Changing a minibinder against a bacterial phosphohydrolase

A phenylalanine on one helix of a bacterial phosphohydrolase lies in the middle of the site considered here. Across it rests a two-helix minibinder of 71 residues. All structures and outcomes below come from computation, and none has been confirmed by experiment.

The target sequence: MNTGYIKVSYVIMDKFNMQFRENLVSEMKKTFGKDQRRINHALSVLKYAEEILEGEKADRLTVTAAAILHDIGIQEAERKHNSSAPRFQELEGPPIAREILQRLGFDEKLVEHVCRIVGSHHSAKDIDDPEFRIVWDADLLVNVPDEHANLKGDEMKSFISKVFRTDSGRRIANEAFLE

The starting binder: QEEDEEEEEEEEEARKMMRKMLRFILNLLKRMRKDKKSGKKSDSEDSEEQRENFRQYLQFYLLFLVFMRLQ

Structure prediction before any mutation:
Amino acid sequence: MNTGYIKVSYVIMDKFNMQFRENLVSEMKKTFGKDQRRINHALSVLKYAEEILEGEKADRLTVTAAAILHDIGIQEAERKHNSSAPRFQELEGPPIAREILQRLGFDEKLVEHVCRIVGSHHSAKDIDDPEFRIVWDADLLVNVPDEHANLKGDEMKSFISKVFRTDSGRRIANEAFLE
Amino acid sequence: QEEDEEEEEEEEEARKMMRKMLRFILNLLKRMRKDKKSGKKSDSEDSEEQRENFRQYLQFYLLFLVFMRLQ
């Protein structure tokens, strides 16, 4: 009897969270425009971040927003600096993410947190909270096939152990890359 | 007793989400009022999207309130 009421409450909360997700994806797509590769990358990172969230204690809205928006500065970096190097992406991403999040109604604490993750997503400098760790691992999961395809067996196992920052991320990486 | 503790935790999570929903809705309303005062008009695609988002979030919040009261 009581589980029926709780289940309905979870369905409504899930729909609310799905609306945030859809709005964030829509804003990301508007920013990237015709750049389907960047759109697909962001969606792949989001999918892994959501999988990692199932096994980690972290704020779902923060992770969702950060995963979708982590590369949001890459086009502006290329435009302003003729380079998409990590330093320029980390410089240009946060102002774009802030405007999107503020327009969507996110509170300033969440906006500042997401901006810190976006501004550190390559360097990992001065940040190591659970939400950052999830986005870090999700991005790695997407990038390993292209950037670390040469690692095999024990080398890949060692890499996963050293570089991934969540237990769930390591589990997923082991399943995906050591079979 | 363990069953009671689990239900209490789930109710607290639902109340936390409800407060988050309300804060979100109020932030959107505040942004919409600010845009209206600054002369940004309602016929842009961004303004129409913002109004639709507000309606959707408000609808979810009201549905949530109704379900919580029916318990």

Each step makes a few changes to the running best, which begins as the starting binder. Changes are always in the binder, and residues on the other side are marked as the target's.

Step 1 makes M21G and F67Y. Met21, on the binder's first helix, rests against target Phe16, and Phe67, on the second, against target Val8 and Ile12. With these changes applied, binding is predicted to go down. The variant has no reliable placement, so its contacts are unknown. Glycine removes a side chain and tends to loosen helices, which may contribute.

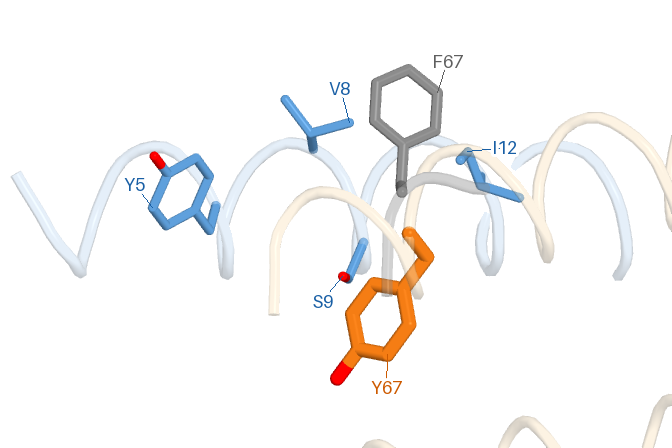
F67Y, overlaid on the earlier pose near target Tyr5, Val8, Ser9 and Ile12, with the old side chain gray, the new one orange and target residues blue. In every panel, a dashed line is a polar contact in that particular model; the text goes by what most predictions agree on, which may be fewer bonds.

Step 2 makes M21K, R31Y and Q71N. Met21 touches target Phe16. Arg31 forms a salt bridge with target Glu99, a hydrogen bond with the backbone of target Gln102 and a contact with target Arg103. The terminal Gln71 meets target Tyr5 and Ser9. In the prediction, this set falls far short of the running best. No dependable pose emerges. A charge in nonpolar surroundings and the loss of arginine's polar bonds are both plausible costs.

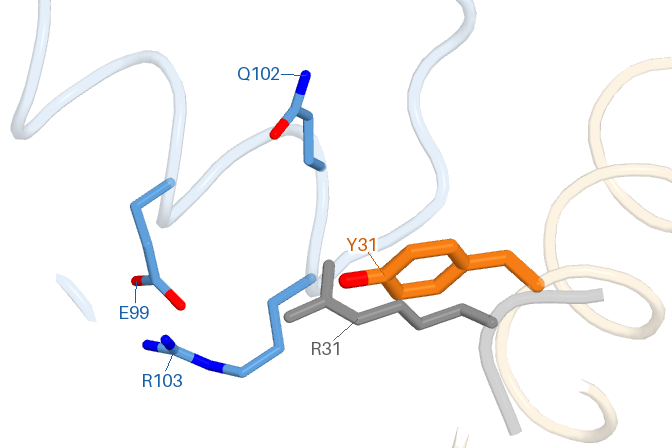
R31Y, overlaid on the earlier pose near target Glu99, Gln102 and Arg103.

Step 3 makes E10W, M21Y and N27S in the first helix. Glu10 grazes target Ile6 and Tyr10, Met21 meets target Phe16, and Asn27 hydrogen-bonds to the backbone of target Gly105. According to the prediction, this variant binds worse than the running best, and its position is uncertain. Every replacement of Met21 has accompanied a loss, though always alongside other changes.

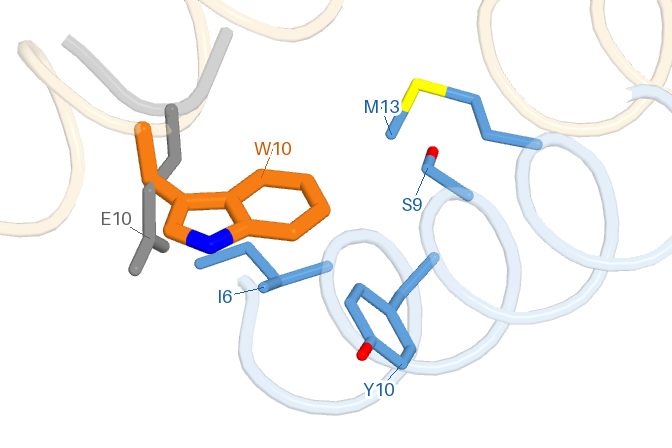
E10W near target Ile6, Ser9, Tyr10 and Met13.

Step 4 makes A14K, N27Q and F67L. Ala14 brushes target Met13, Asn27 holds the target loop at Gly105, and Phe67 covers target Val8 and Ile12. With these applied, binding is expected to drop, and the starting binder stays. The pose is unresolved. Glutamine may be too long for the backbone bond, or leucine too small to replace the ring.

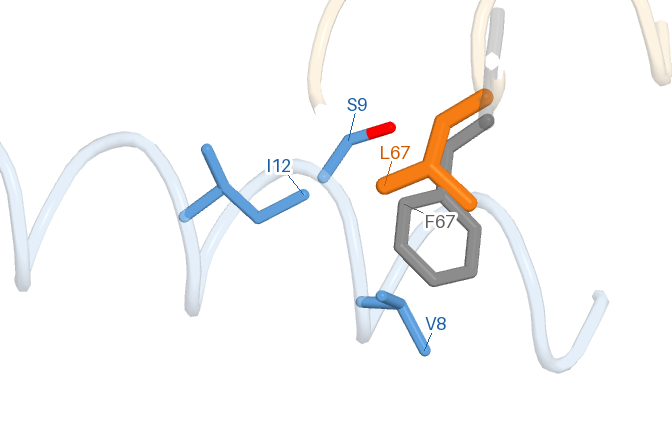
F67L near target Val8, Ser9 and Ile12.

Step 5 makes D46Y, Q56N and F60L in the second helix. Asp46 just reaches target Lys30, Gln56 hydrogen-bonds to target Gln19, and Phe60 lies on target Lys15, Phe16 and Gln19. This set is predicted to outperform the running best and is carried forward. Leu60 keeps target Lys15 and Phe16, Asn56 only grazes target Gln19, and Tyr46 has no steady partner. Leucine may fit more comfortably, but the contacts do not explain the gain.

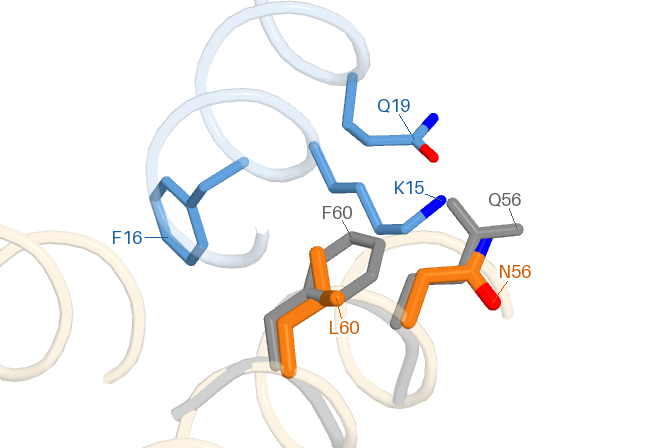
F60L and Q56N near target Lys15, Phe16 and Gln19.

Step 6 makes L63T and L70I, further along that helix. Leu63 leans on target Ile12, and Leu70 brushes target Tyr5. According to the prediction, the variant binds about as well as the running best, which is retained. Thr63 scarcely reaches target Ile12, and Ile70 makes no lasting contact, suggesting that neither leucine contributes much.

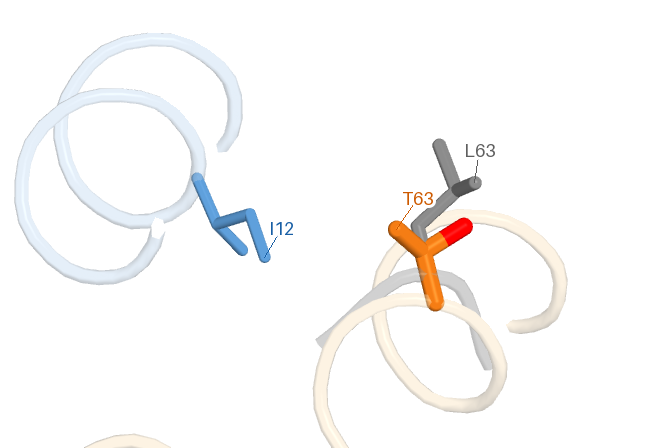
L63T near target Ile12.

Step 7 makes N56S and L60V. Asn56 lightly touches target Gln19, while Leu60 sits on target Lys15 and Phe16. If both are applied, predicted binding goes down. There is no trustworthy pose to inspect. Valine is shorter than leucine and less suited to a helix, and either property could matter.

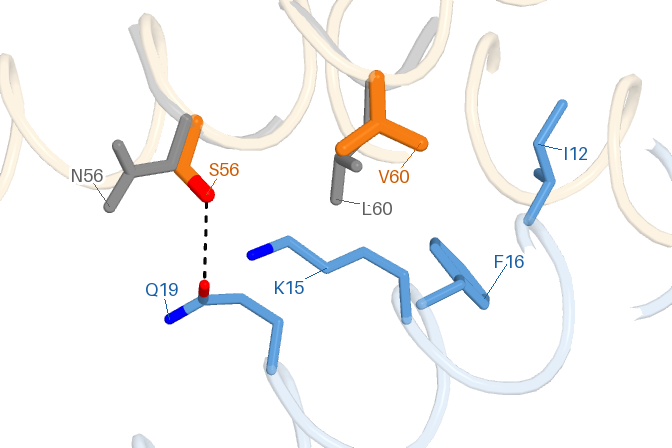
L60V and N56S near target Ile12, Lys15, Phe16 and Gln19.

Step 8 makes L63Q and F64M. Leu63 touches target Ile12, and Phe64 lies against target Ser9, Ile12 and Met13. As computed, the pair far outperforms the running best and is kept. Both new side chains retain those partners. Elsewhere, binder Lys20 gains contact with target Phe16 and Leu61, and binder Glu45 forms a salt bridge with target Lys30. Flexible methionine may let the helices settle better than a rigid ring does, although the two changes cannot be separated.

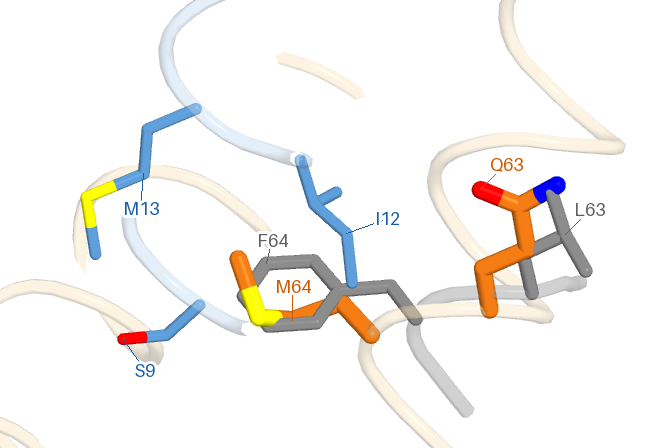
F64M and L63Q near target Ser9, Ile12 and Met13.

Step 9 makes F24W, L28F and E45V. In the first helix, Phe24 nestles among target Phe16, Leu61, Gly105 and Phe106, and Leu28 meets target Leu104 and Gly105. In the second, Glu45 pairs with target Lys30. According to the prediction, this variant binds far worse than the running best. It cannot be placed with confidence. The larger side chains may crowd the target loop, and valine cannot form a salt bridge.

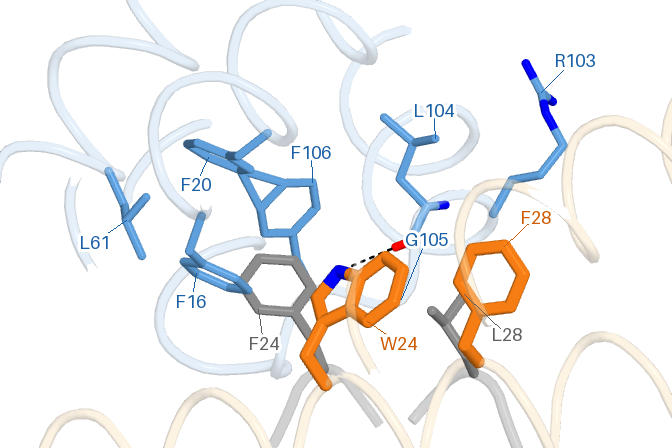
F24W and L28F near target Phe16, Phe20, Leu61 and Arg103 to Phe106.

Step 10 makes E13R, A14S and L60A. Binder Glu13 and Ala14 skim target Met13, while Leu60 now touches target Ile12, Lys15 and Phe16. With these applied, binding is predicted to fall sharply. Arg13 and Ser14 lack steady partners, and Ala60 only grazes target Ile12. Binder Tyr57 gains target Phe20, but binder Lys20, Leu28 and Glu45 all lose contacts. Taken with the valine result, this suggests that position 60 needs leucine's reach.

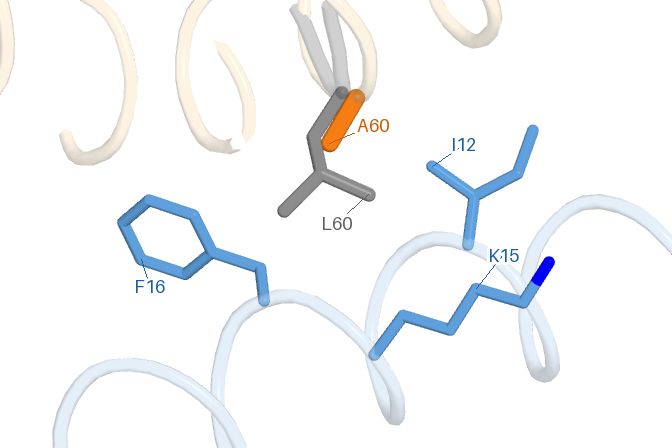
L60A near target Ile12, Lys15 and Phe16.

Step 11 makes Q63I and F67Y. Gln63 contacts target Ile12, and Phe67 now covers target Val8 and Ser9. The pair is modelled as underperforming the running best. The new residues keep the same partners, and binder Glu10 and Glu13 even gain some. However, binder Asn56 loses a hydrogen bond to target Gln19, and binder Met64 leaves target Met13, so a shift of the second helix may be responsible.

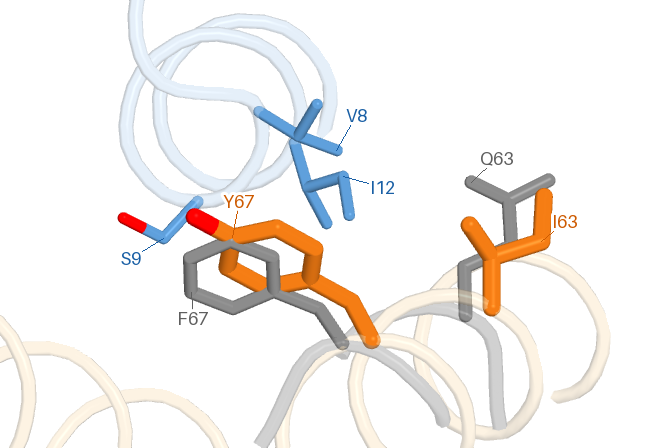
F67Y and Q63I near target Val8, Ser9 and Ile12.

Step 12 makes E6N and F24R. Glu6 has no regular partner, whereas Phe24 sits among target Phe16, Leu61, Gly105 and Phe106. According to the prediction, the variant binds far worse than the running best. Asn6 remains free, and Arg24 lies on target Phe20 instead, as does binder Tyr57. Binder Lys20 loses target Phe16, Asp59 and Leu61. The likeliest cause is a charged group replacing a ring in a nonpolar pocket.

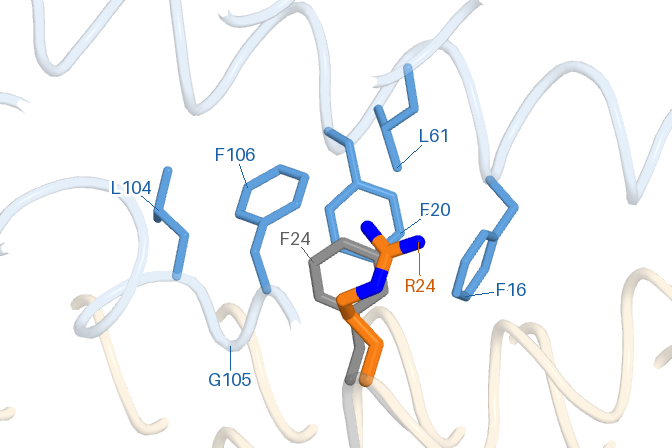
F24R near target Phe16, Phe20, Leu61 and Leu104 to Phe106.

Step 13 makes N27S, L28F and Y57R. Asn27 bonds to the backbone of target Gly105, Leu28 touches target Leu104 and Gly105, and Tyr57 reaches from the second helix to target Phe16 and Gln19. If these are applied, expected binding drops steeply. Arg57 touches target Phe16 and Phe20 and hydrogen-bonds to target Gln19 and the Leu104 backbone. Phe28 keeps target Gly105, but Ser27 and Phe24 lose it, and binder Glu45 loses its salt bridge. The new bonds apparently cannot offset a disturbed hold on the loop.

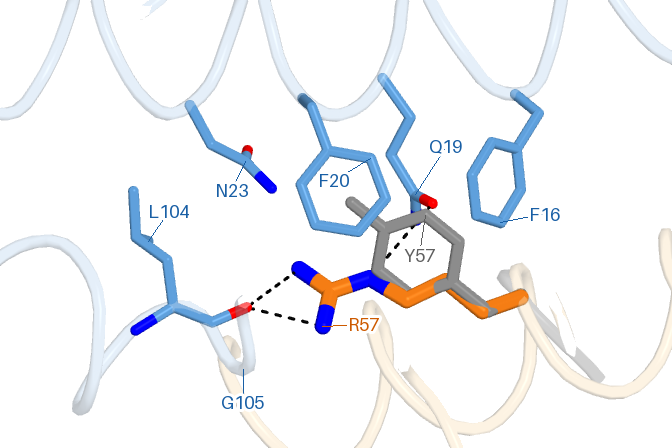
Y57R near target Phe16, Gln19, Phe20, Asn23, Leu104 and Gly105.

Step 14 makes K20Q, R23I and F67W. Lys20 lies on target Phe16 and Leu61 and pairs with target Asp59. Arg23 touches target Asp107, and Phe67 covers target Val8 and Ser9. In the prediction, this set outperforms the running best and is adopted. The packing partners persist, although the salt bridge goes. Binder Asn27 adds a hydrogen bond to the backbone of target Phe106, binder Asn53 adds one to target Gln19, and binder Glu13 settles on target Met13. Packing may therefore matter more than charge at position 20, but no single change can take the credit.

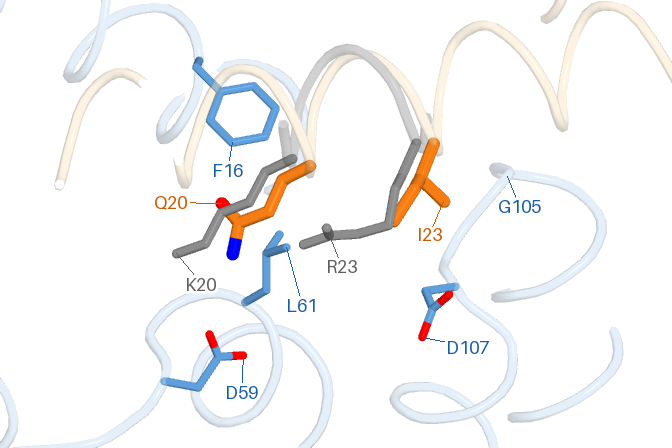
K20Q and R23I near target Phe16, Asp59, Leu61, Gly105 and Asp107.

Step 15 makes A14S, N53E and W67Q. Ala14 brushes target Met13, Asn53 hydrogen-bonds to target Gln19 and Asn23, and Trp67 covers target Val8 and Ser9. According to the prediction, this variant binds far worse than the running best, with no convincing pose. Glutamate cannot donate hydrogen bonds as asparagine does, and glutamine lacks tryptophan's broad face, so either could contribute.

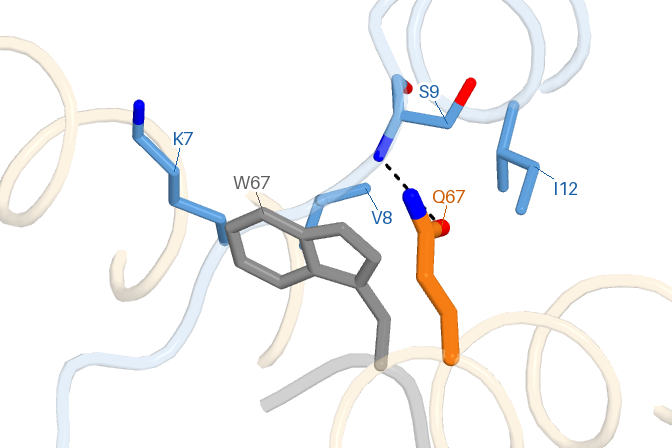
W67Q near target Lys7, Val8, Ser9 and Ile12.

The overall best is the design from step 14, carrying K20Q, R23I, D46Y, Q56N, F60L, L63Q, F64M and F67W. It is predicted to bind far better than the start, and its interface is modelled with confidence.

Its sequence: QEEDEEEEEEEEEARKMMRQMLIFILNLLKRMRKDKKSGKKSDSEYSEEQRENFRNYLQLYLQMLVWMRLQ

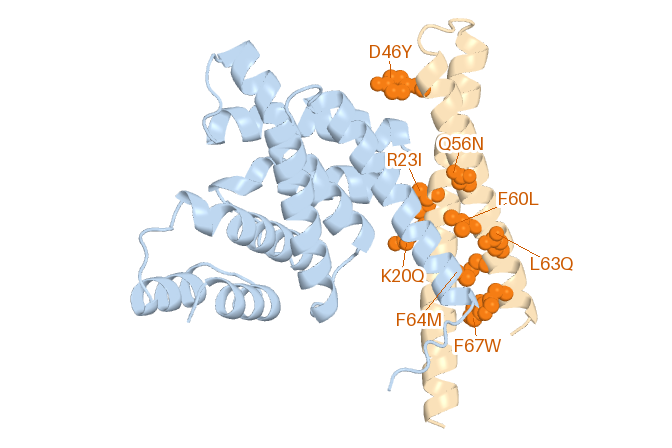
The whole final complex, with the target pale blue, the binder pale orange and side chains that differ from the start as orange spheres.

For this target, the predictions favor a binder that surrounds target Phe16 with uncharged, mostly nonpolar side chains, here Met17, Gln20, Met21, Phe24, Tyr57 and Leu60. Since changes always come in groups, the preference at each position is an inference. Phenylalanine appears to suit position 24, methionine position 21 and leucine position 60. Along the target helix from Val8 to Met13, the favored combination is binder Gln63, a flexible Met64 and a broad Trp67. At the edges, short amides supply hydrogen bonds, from binder Asn27 to the backbone of target Gly105 and Phe106, and from binder Asn53 and Asn56 to target Gln19.

The predictions argue against charge at binder positions 21, 24, 53 and 57, extra bulk at 24 and 28, smaller side chains at 60 and 67, tyrosine at 67, and replacing Asn27. They favor a snug fit around target Phe16 together with an undisturbed hold on the target's Gly105 loop.